Client: My target is the sulfurtransferase DsrE. The site combines a helix, strands and nearby loops, including the chain's tail.

Target sequence: MKFAIALFCAAHAPSSRRALLFAQAALAGGHEIVRLFFYQDGVYSASNAIVAPQDEQDIARQWREFVSAHQLDSVVCIAAALRRGVLNQDEATRYQRSAVSLEAPWELSGLGQLHDAAQAADRLICFGGP

Starting nanobody: QVQLQESGGGLVQAGGSLRLSCTYSGQTSDIMVMGWFRQAPGKERETVATILTFIDVTQYADAVKGRFTISRDNAKDTVYLEMNSLKPEDTAVYYCASSDSGDLGGDYTNWGQGTQVTVSS

Predicted starting complex, target first:
Amino acid sequence: MKFAIALFCAAHAPSSRRALLFAQAALAGGHEIVRLFFYQDGVYSASNAIVAPQDEQDIARQWREFVSAHQLDSVVCIAAALRRGVLNQDEATRYQRSAVSLEAPWELSGLGQLHDAAQAADRLICFGGP
Amino acid sequence: QVQLQESGGGLVQAGGSLRLSCTYSGQTSDIMVMGWFRQAPGKERETVATILTFIDVTQYADAVKGRFTISRDNAKDTVYLEMNSLKPEDTAVYYCASSDSGDLGGDYTNWGQGTQVTVSS
Repeated sequence: MKFAIALFCAAHAPSSRRALLFAQAALAGGHEIVRLFFYQDGVYSASNAIVAPQDEQDIARQWREFVSAHQLDSVVCIAAALRRGVLNQDEATRYQRSAVSLEAPWELSGLGQLHDAAQAADRLICFGGP
Repeated sequence: QVQLQESGGGLVQAGGSLRLSCTYSGQTSDIMVMGWFRQAPGKERETVATILTFIDVTQYADAVKGRFTISRDNAKDTVYLEMNSLKPEDTAVYYCASSDSGDLGGDYTNWGQGTQVTVSS
């Protein structure tokens, strides 16, 4: 089965961990993830600037490691990211900002990538929101 | 808690068009997804089209892709199904449903009474 997975909540929210566990189980079960899409507060899961408290799991790091290990197509919504101060190098340069918190493997793109994923997948599952 | 009411069904000739409406009311703030489903006599109910309620992201059954369009009008608390190029195989009772889950392919918890669509050859 082909899944598209969207996250609307921050890395520390319980739904983010549930989404990660689901994605891991889907691949372990021999299913395919056609795209991960991070929207609204979900863009924070892709930020390299998030610092987990000492006694908490670093879910943002776990997402990055998971995406990298499986070479997943992973998209962060550019409008939601810009509005929240989550910038890659290109967007930081474009808007004359010094802070860069988004890097590989994450790709900035628009909501069209979620629409395309929904058409390509057998099932779209959204975690967190609104 | 959520009340769903379908309308717009009827008899139409093959190749024709029809627009179904689903008005929702009650405790609607938790609705994440809505959809149209259909059940022909002696068959299992099947998904037709689904939509996320806060952004315009949709999924369609293969049998209706390119012919049917689901949409939502937030101002009217209404979900529509535009059905074009209708075939006799589209004959069924059509149901509107909603869920507070973000899984478009998951279980739906609130259901309307259904509206009959009959496509004659």

Consultant: Every structure and outcome here is computed, not measured. Numbering runs sequentially along each chain, without an antibody scheme.

Client: The first step is M32R/D56G/G105L. The binder's Met32, in CDR1, rests on the target's Gly129. Asp56 in CDR2 grazes target His115, and Gly105 in CDR3 grazes target Arg123 and Leu124. What happens?

Consultant: Predicted affinity falls sharply, and the nanobody cannot be placed reliably. With three substitutions together, none can take the blame alone.

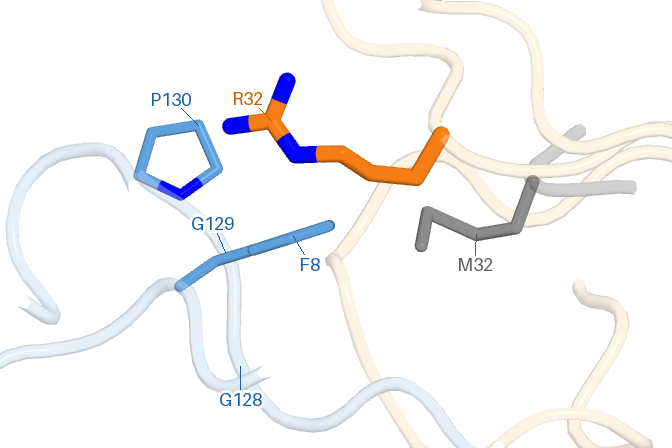
M32R is shown near target Phe8, Gly128, Gly129 and Pro130, with the old side chain gray, the new one orange and the target's residues blue. The close-ups each come from a single predicted structure, whose polar contacts are dashed; the text counts only contacts that most of the models share.

Client: What about L104F? Leu104 in CDR3 lies against target Leu124, and their backbones share a hydrogen bond.

Consultant: The modelled interface deteriorates badly, leaving no trustworthy pose. A rigid ring may not fit where the two backbones must approach closely.

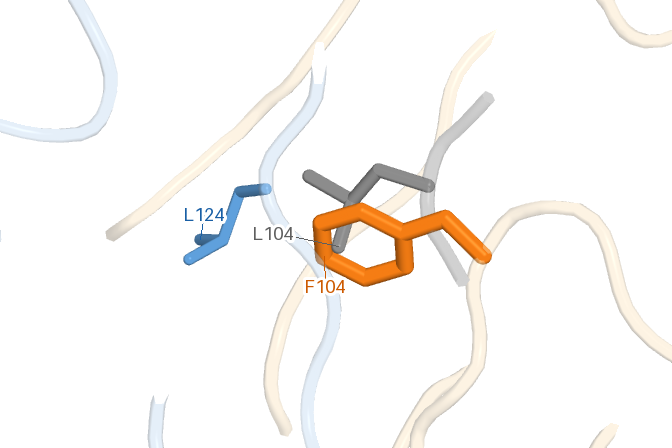
L104F is shown beside target Leu124.

Client: And G106Y? Gly106 in CDR3 only brushes target Arg123.

Consultant: This is expected to be a weaker binder. Its placement is uncertain, but the loop may need glycine's small size or flexibility.

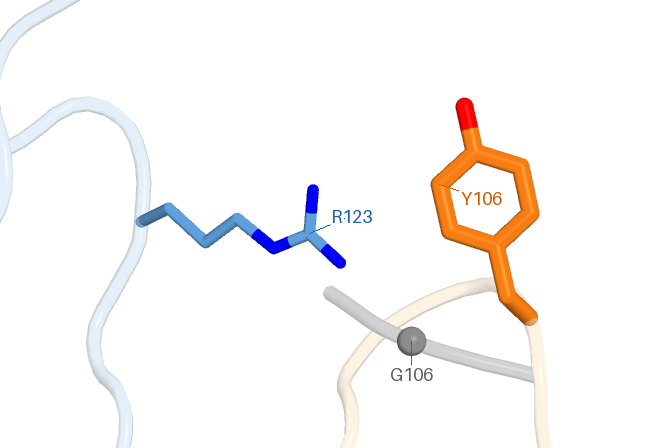
G106Y is overlaid on the earlier pose, near target Arg123.

Client: M32Q/D56E/G106T changes the residue resting on target Gly129 and those skimming target His115 and Arg123. How does it fare?

Consultant: Predicted affinity drops steeply, with no dependable pose. Losing Gly106 could contribute, as the previous step suggests, but the effects cannot be separated.

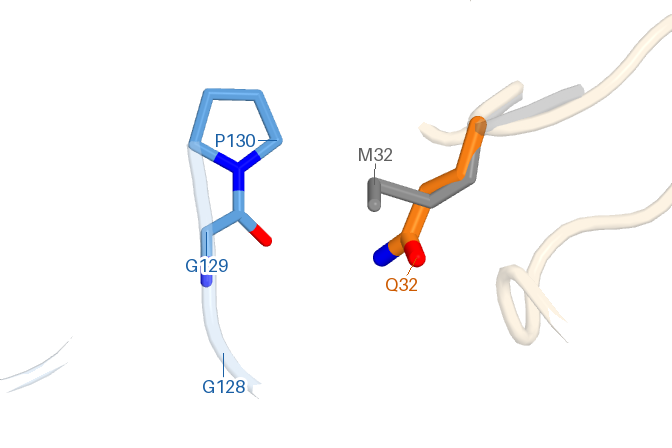
M32Q is overlaid on the earlier pose, near target Gly128, Gly129 and Pro130.

Client: What does Q59N do? Gln59 in CDR2 sits against target Ala118 and hydrogen-bonds to the backbones of that residue and Leu124.

Consultant: The modelled interface deteriorates severely, and no convincing arrangement emerges. Asparagine keeps the amide but is one carbon shorter, probably too short to bridge those backbone groups.

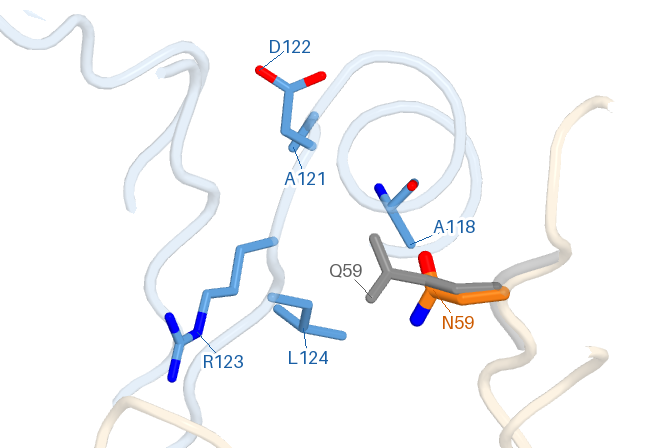
Q59N is overlaid on the earlier pose, near target Ala118 and Ala121 through Leu124.

Client: And I55L? Ile55 in CDR2 leans on target Tyr39.

Consultant: Predicted affinity rises, making this the best design so far. Leu55 keeps that contact and adds target Phe8 and Leu111. Moving the branch farther from the backbone seems to suit this hydrophobic patch.

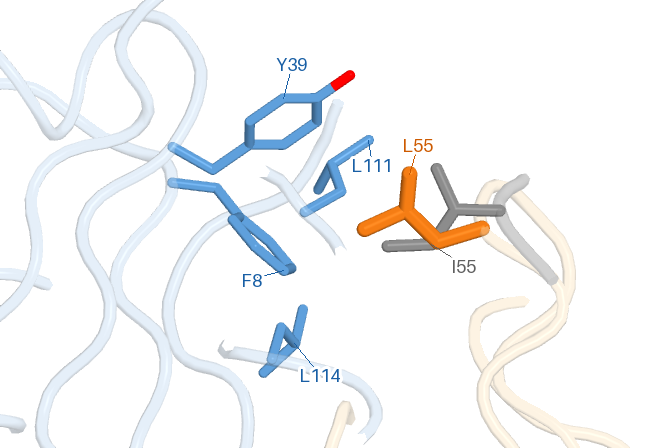
I55L is shown among target Phe8, Tyr39, Leu111 and Leu114.

Client: On top of Leu55 comes M32K/D56G/T109D. Met32 now rests on target Gly129 and Pro130, Asp56 grazes target His115, and Thr109 in CDR3 has no lasting contact.

Consultant: The modelled interface improves, and all three carry forward. Lys32 only skims the target's tail, Gly56 still grazes His115, and Asp109 has no steady partner. Elsewhere, binder Phe54 gains contact with target Gln40. The loops may settle differently, but no single substitution can be credited.

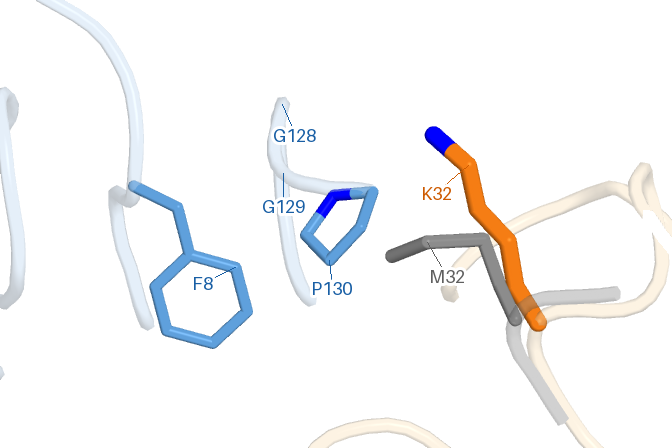
M32K is shown near target Phe8, Gly128, Gly129 and Pro130.

Client: How about D103S? Asp103 in CDR3 forms a salt bridge with target Arg123 and presses against Ile125 on the same strand.

Consultant: It is expected to be a much weaker binder. Ser103 hydrogen-bonds to Arg123 but loses the charge pairing and the Ile125 contact. Binder Leu52 also parts from target Phe8, while binder Gln59 loses its packing with Arg123 and its bond to target Leu124. The salt bridge plausibly steadies both loops.

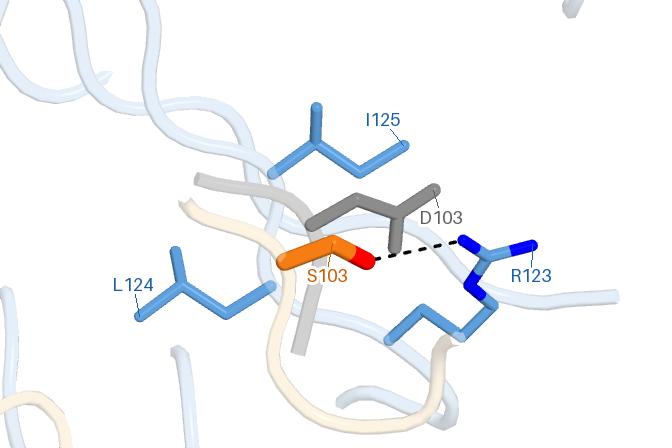
D103S is shown beside target Arg123, Leu124 and Ile125.

Client: What of Y108F? Tyr108 in CDR3 makes no steady contact with the target.

Consultant: Predicted affinity rises, and Phe108 joins the best design so far. It makes no steady contact either, so the contacts do not explain why removing the hydroxyl helps.

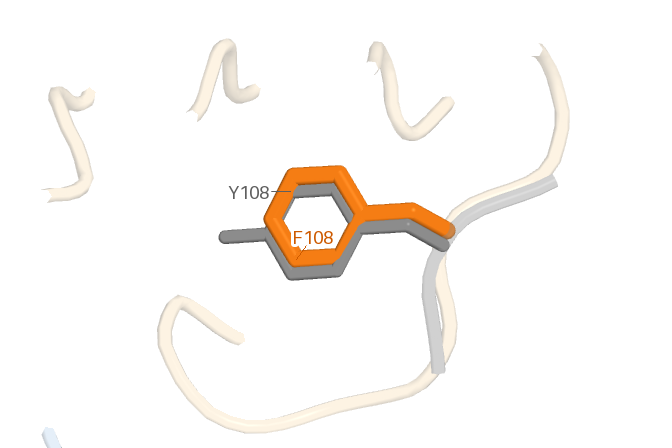
Y108F is shown with no target residue close enough to draw.

Client: And L104K, at the leucine that meets target Leu124 through both packing and a backbone bond?

Consultant: A large fall in predicted affinity follows, with no reliable pose. Since phenylalanine also fares poorly, the position seems to need leucine's shape as well as its hydrophobicity.

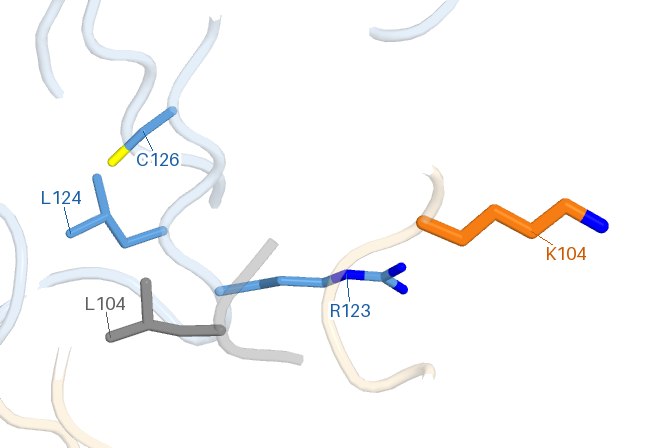
L104K is overlaid on the earlier pose, near target Arg123, Leu124 and Cys126.

Client: G105M replaces the glycine lightly touching target Arg123 and Leu124. What results?

Consultant: Predicted affinity is essentially unchanged, so Gly105 stays. Met105 lies against Arg123, but the added contact may only offset the cost of ordering a long side chain.

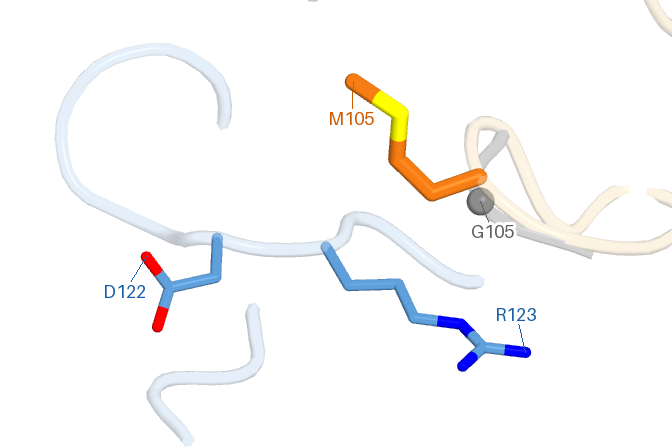
G105M is shown beside target Asp122 and Arg123.

Client: And G106F, where glycine brushes target Arg123?

Consultant: The modelled interface deteriorates greatly, and the binder's placement becomes uncertain. As with tyrosine, the likely problem is added bulk or lost backbone freedom.

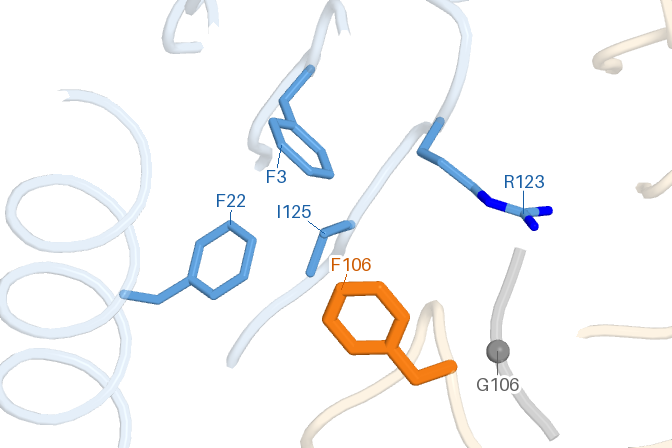
G106F is shown with target Phe3, Phe22, Arg123 and Ile125.

Client: Consider F54Y/L55I/G102P. Phe54 in CDR2 nestles among target Phe8, Tyr39, Gln40 and Pro130, and Leu55 now contacts the first two. Gly102 in CDR3 bonds backbone to backbone with target Cys126.

Consultant: Predicted affinity falls, so none is kept. Tyr54 retains only Phe8 and Pro130, Ile55 holds both partners, and Pro102 keeps the bond while adding packing against Cys126. Binder Leu52 loses target Phe8. Binder Gln59 leaves target Arg123 and trades its bond with the backbone of Leu124 for one with Asp122. CDR2 may shift, though the cause is not isolated.

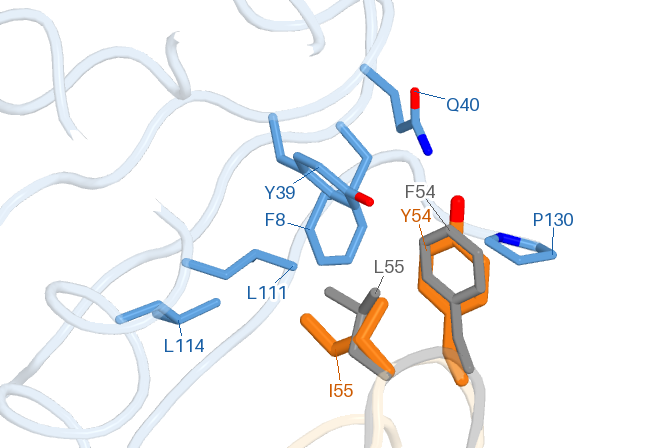
F54Y and L55I are shown among target Phe8, Tyr39, Gln40, Leu111, Leu114 and Pro130.

Client: D103G replaces the aspartate that pairs with target Arg123 and touches Ile125. How does that fare?

Consultant: Predicted affinity falls steeply, with no dependable pose. Glycine and serine both lack the negative charge, which points to the salt bridge as important.

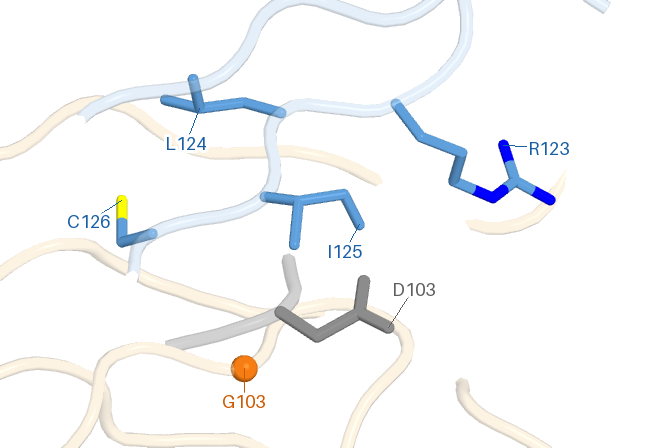
D103G is shown beside target Arg123, Leu124, Ile125 and Cys126.

Client: What about L55I alone, replacing the leucine against target Phe8 and Tyr39?

Consultant: The result is expected to be a far weaker binder, so Leu55 stays. Ile55 merely grazes target Phe8, Tyr39, Leu111 and Leu114, supporting the idea that branch position matters. The predicted loss is larger than with F54Y/L55I/G102P, so the other substitutions there may partly compensate.

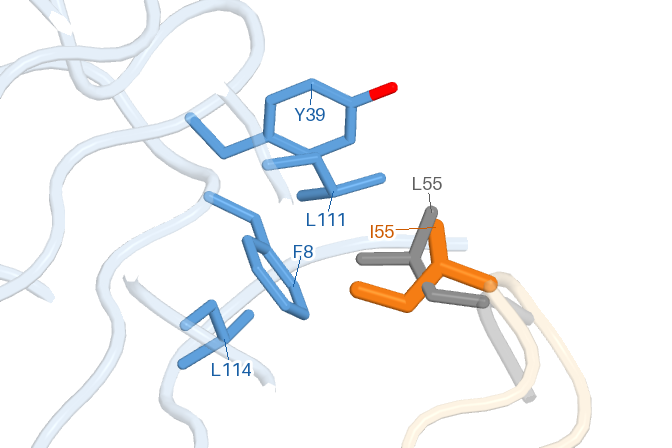
L55I is shown among target Phe8, Tyr39, Leu111 and Leu114.

Client: And K32W? Lys32 skims target Gly128, Gly129 and Pro130.

Consultant: The modelled interface deteriorates sharply, without a credible pose. Methionine and lysine are both accommodated here, so the broad, rigid indole may crowd the target's tail.

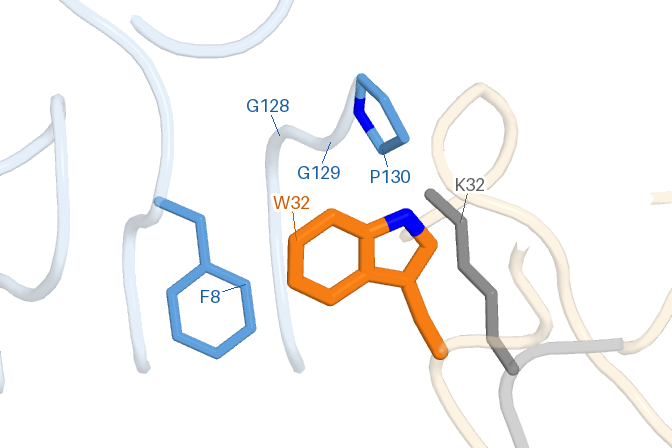
K32W is shown near target Phe8, Gly128, Gly129 and Pro130.

Client: Which design is best overall?

Consultant: The one carrying M32K/I55L/D56G/Y108F/T109D. Its interface is confidently modelled, and it is expected to be a much stronger binder than the start.

Final sequence: QVQLQESGGGLVQAGGSLRLSCTYSGQTSDIKVMGWFRQAPGKERETVATILTFLGVTQYADAVKGRFTISRDNAKDTVYLEMNSLKPEDTAVYYCASSDSGDLGGDFDNWGQGTQVTVSS

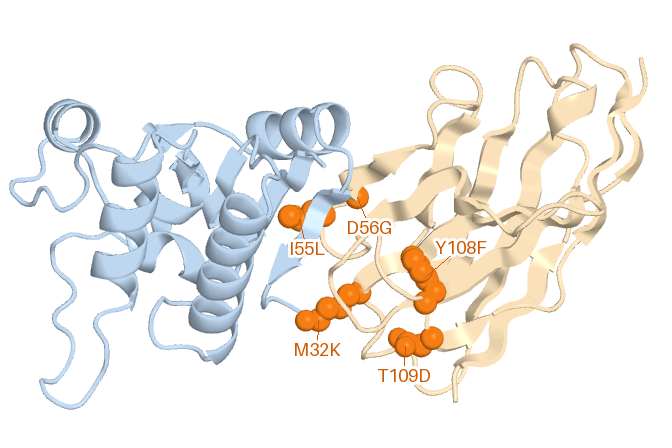
The final complex is shown with the target pale blue, the binder pale orange and side chains that differ from the start as orange spheres.

Client: What does this target want from a binder?

Consultant: The predictions favor a hydrophobic CDR2, with Leu52, Phe54 and Leu55 around target Phe8, and Val57 against target Leu114, His115 and Leu124. Binder Thr58 bonds through its backbone to target Gln119, and position 59 appears to need glutamine's reach. In CDR3, Gly102 and Leu104 pair with the target strand's backbone, while Asp103 supplies a negative charge for target Arg123.

They argue against isoleucine at 55, a shorter amide at 59, losing the charge at 103, phenylalanine or lysine at 104, aromatic rings at 106 and tryptophan at 32.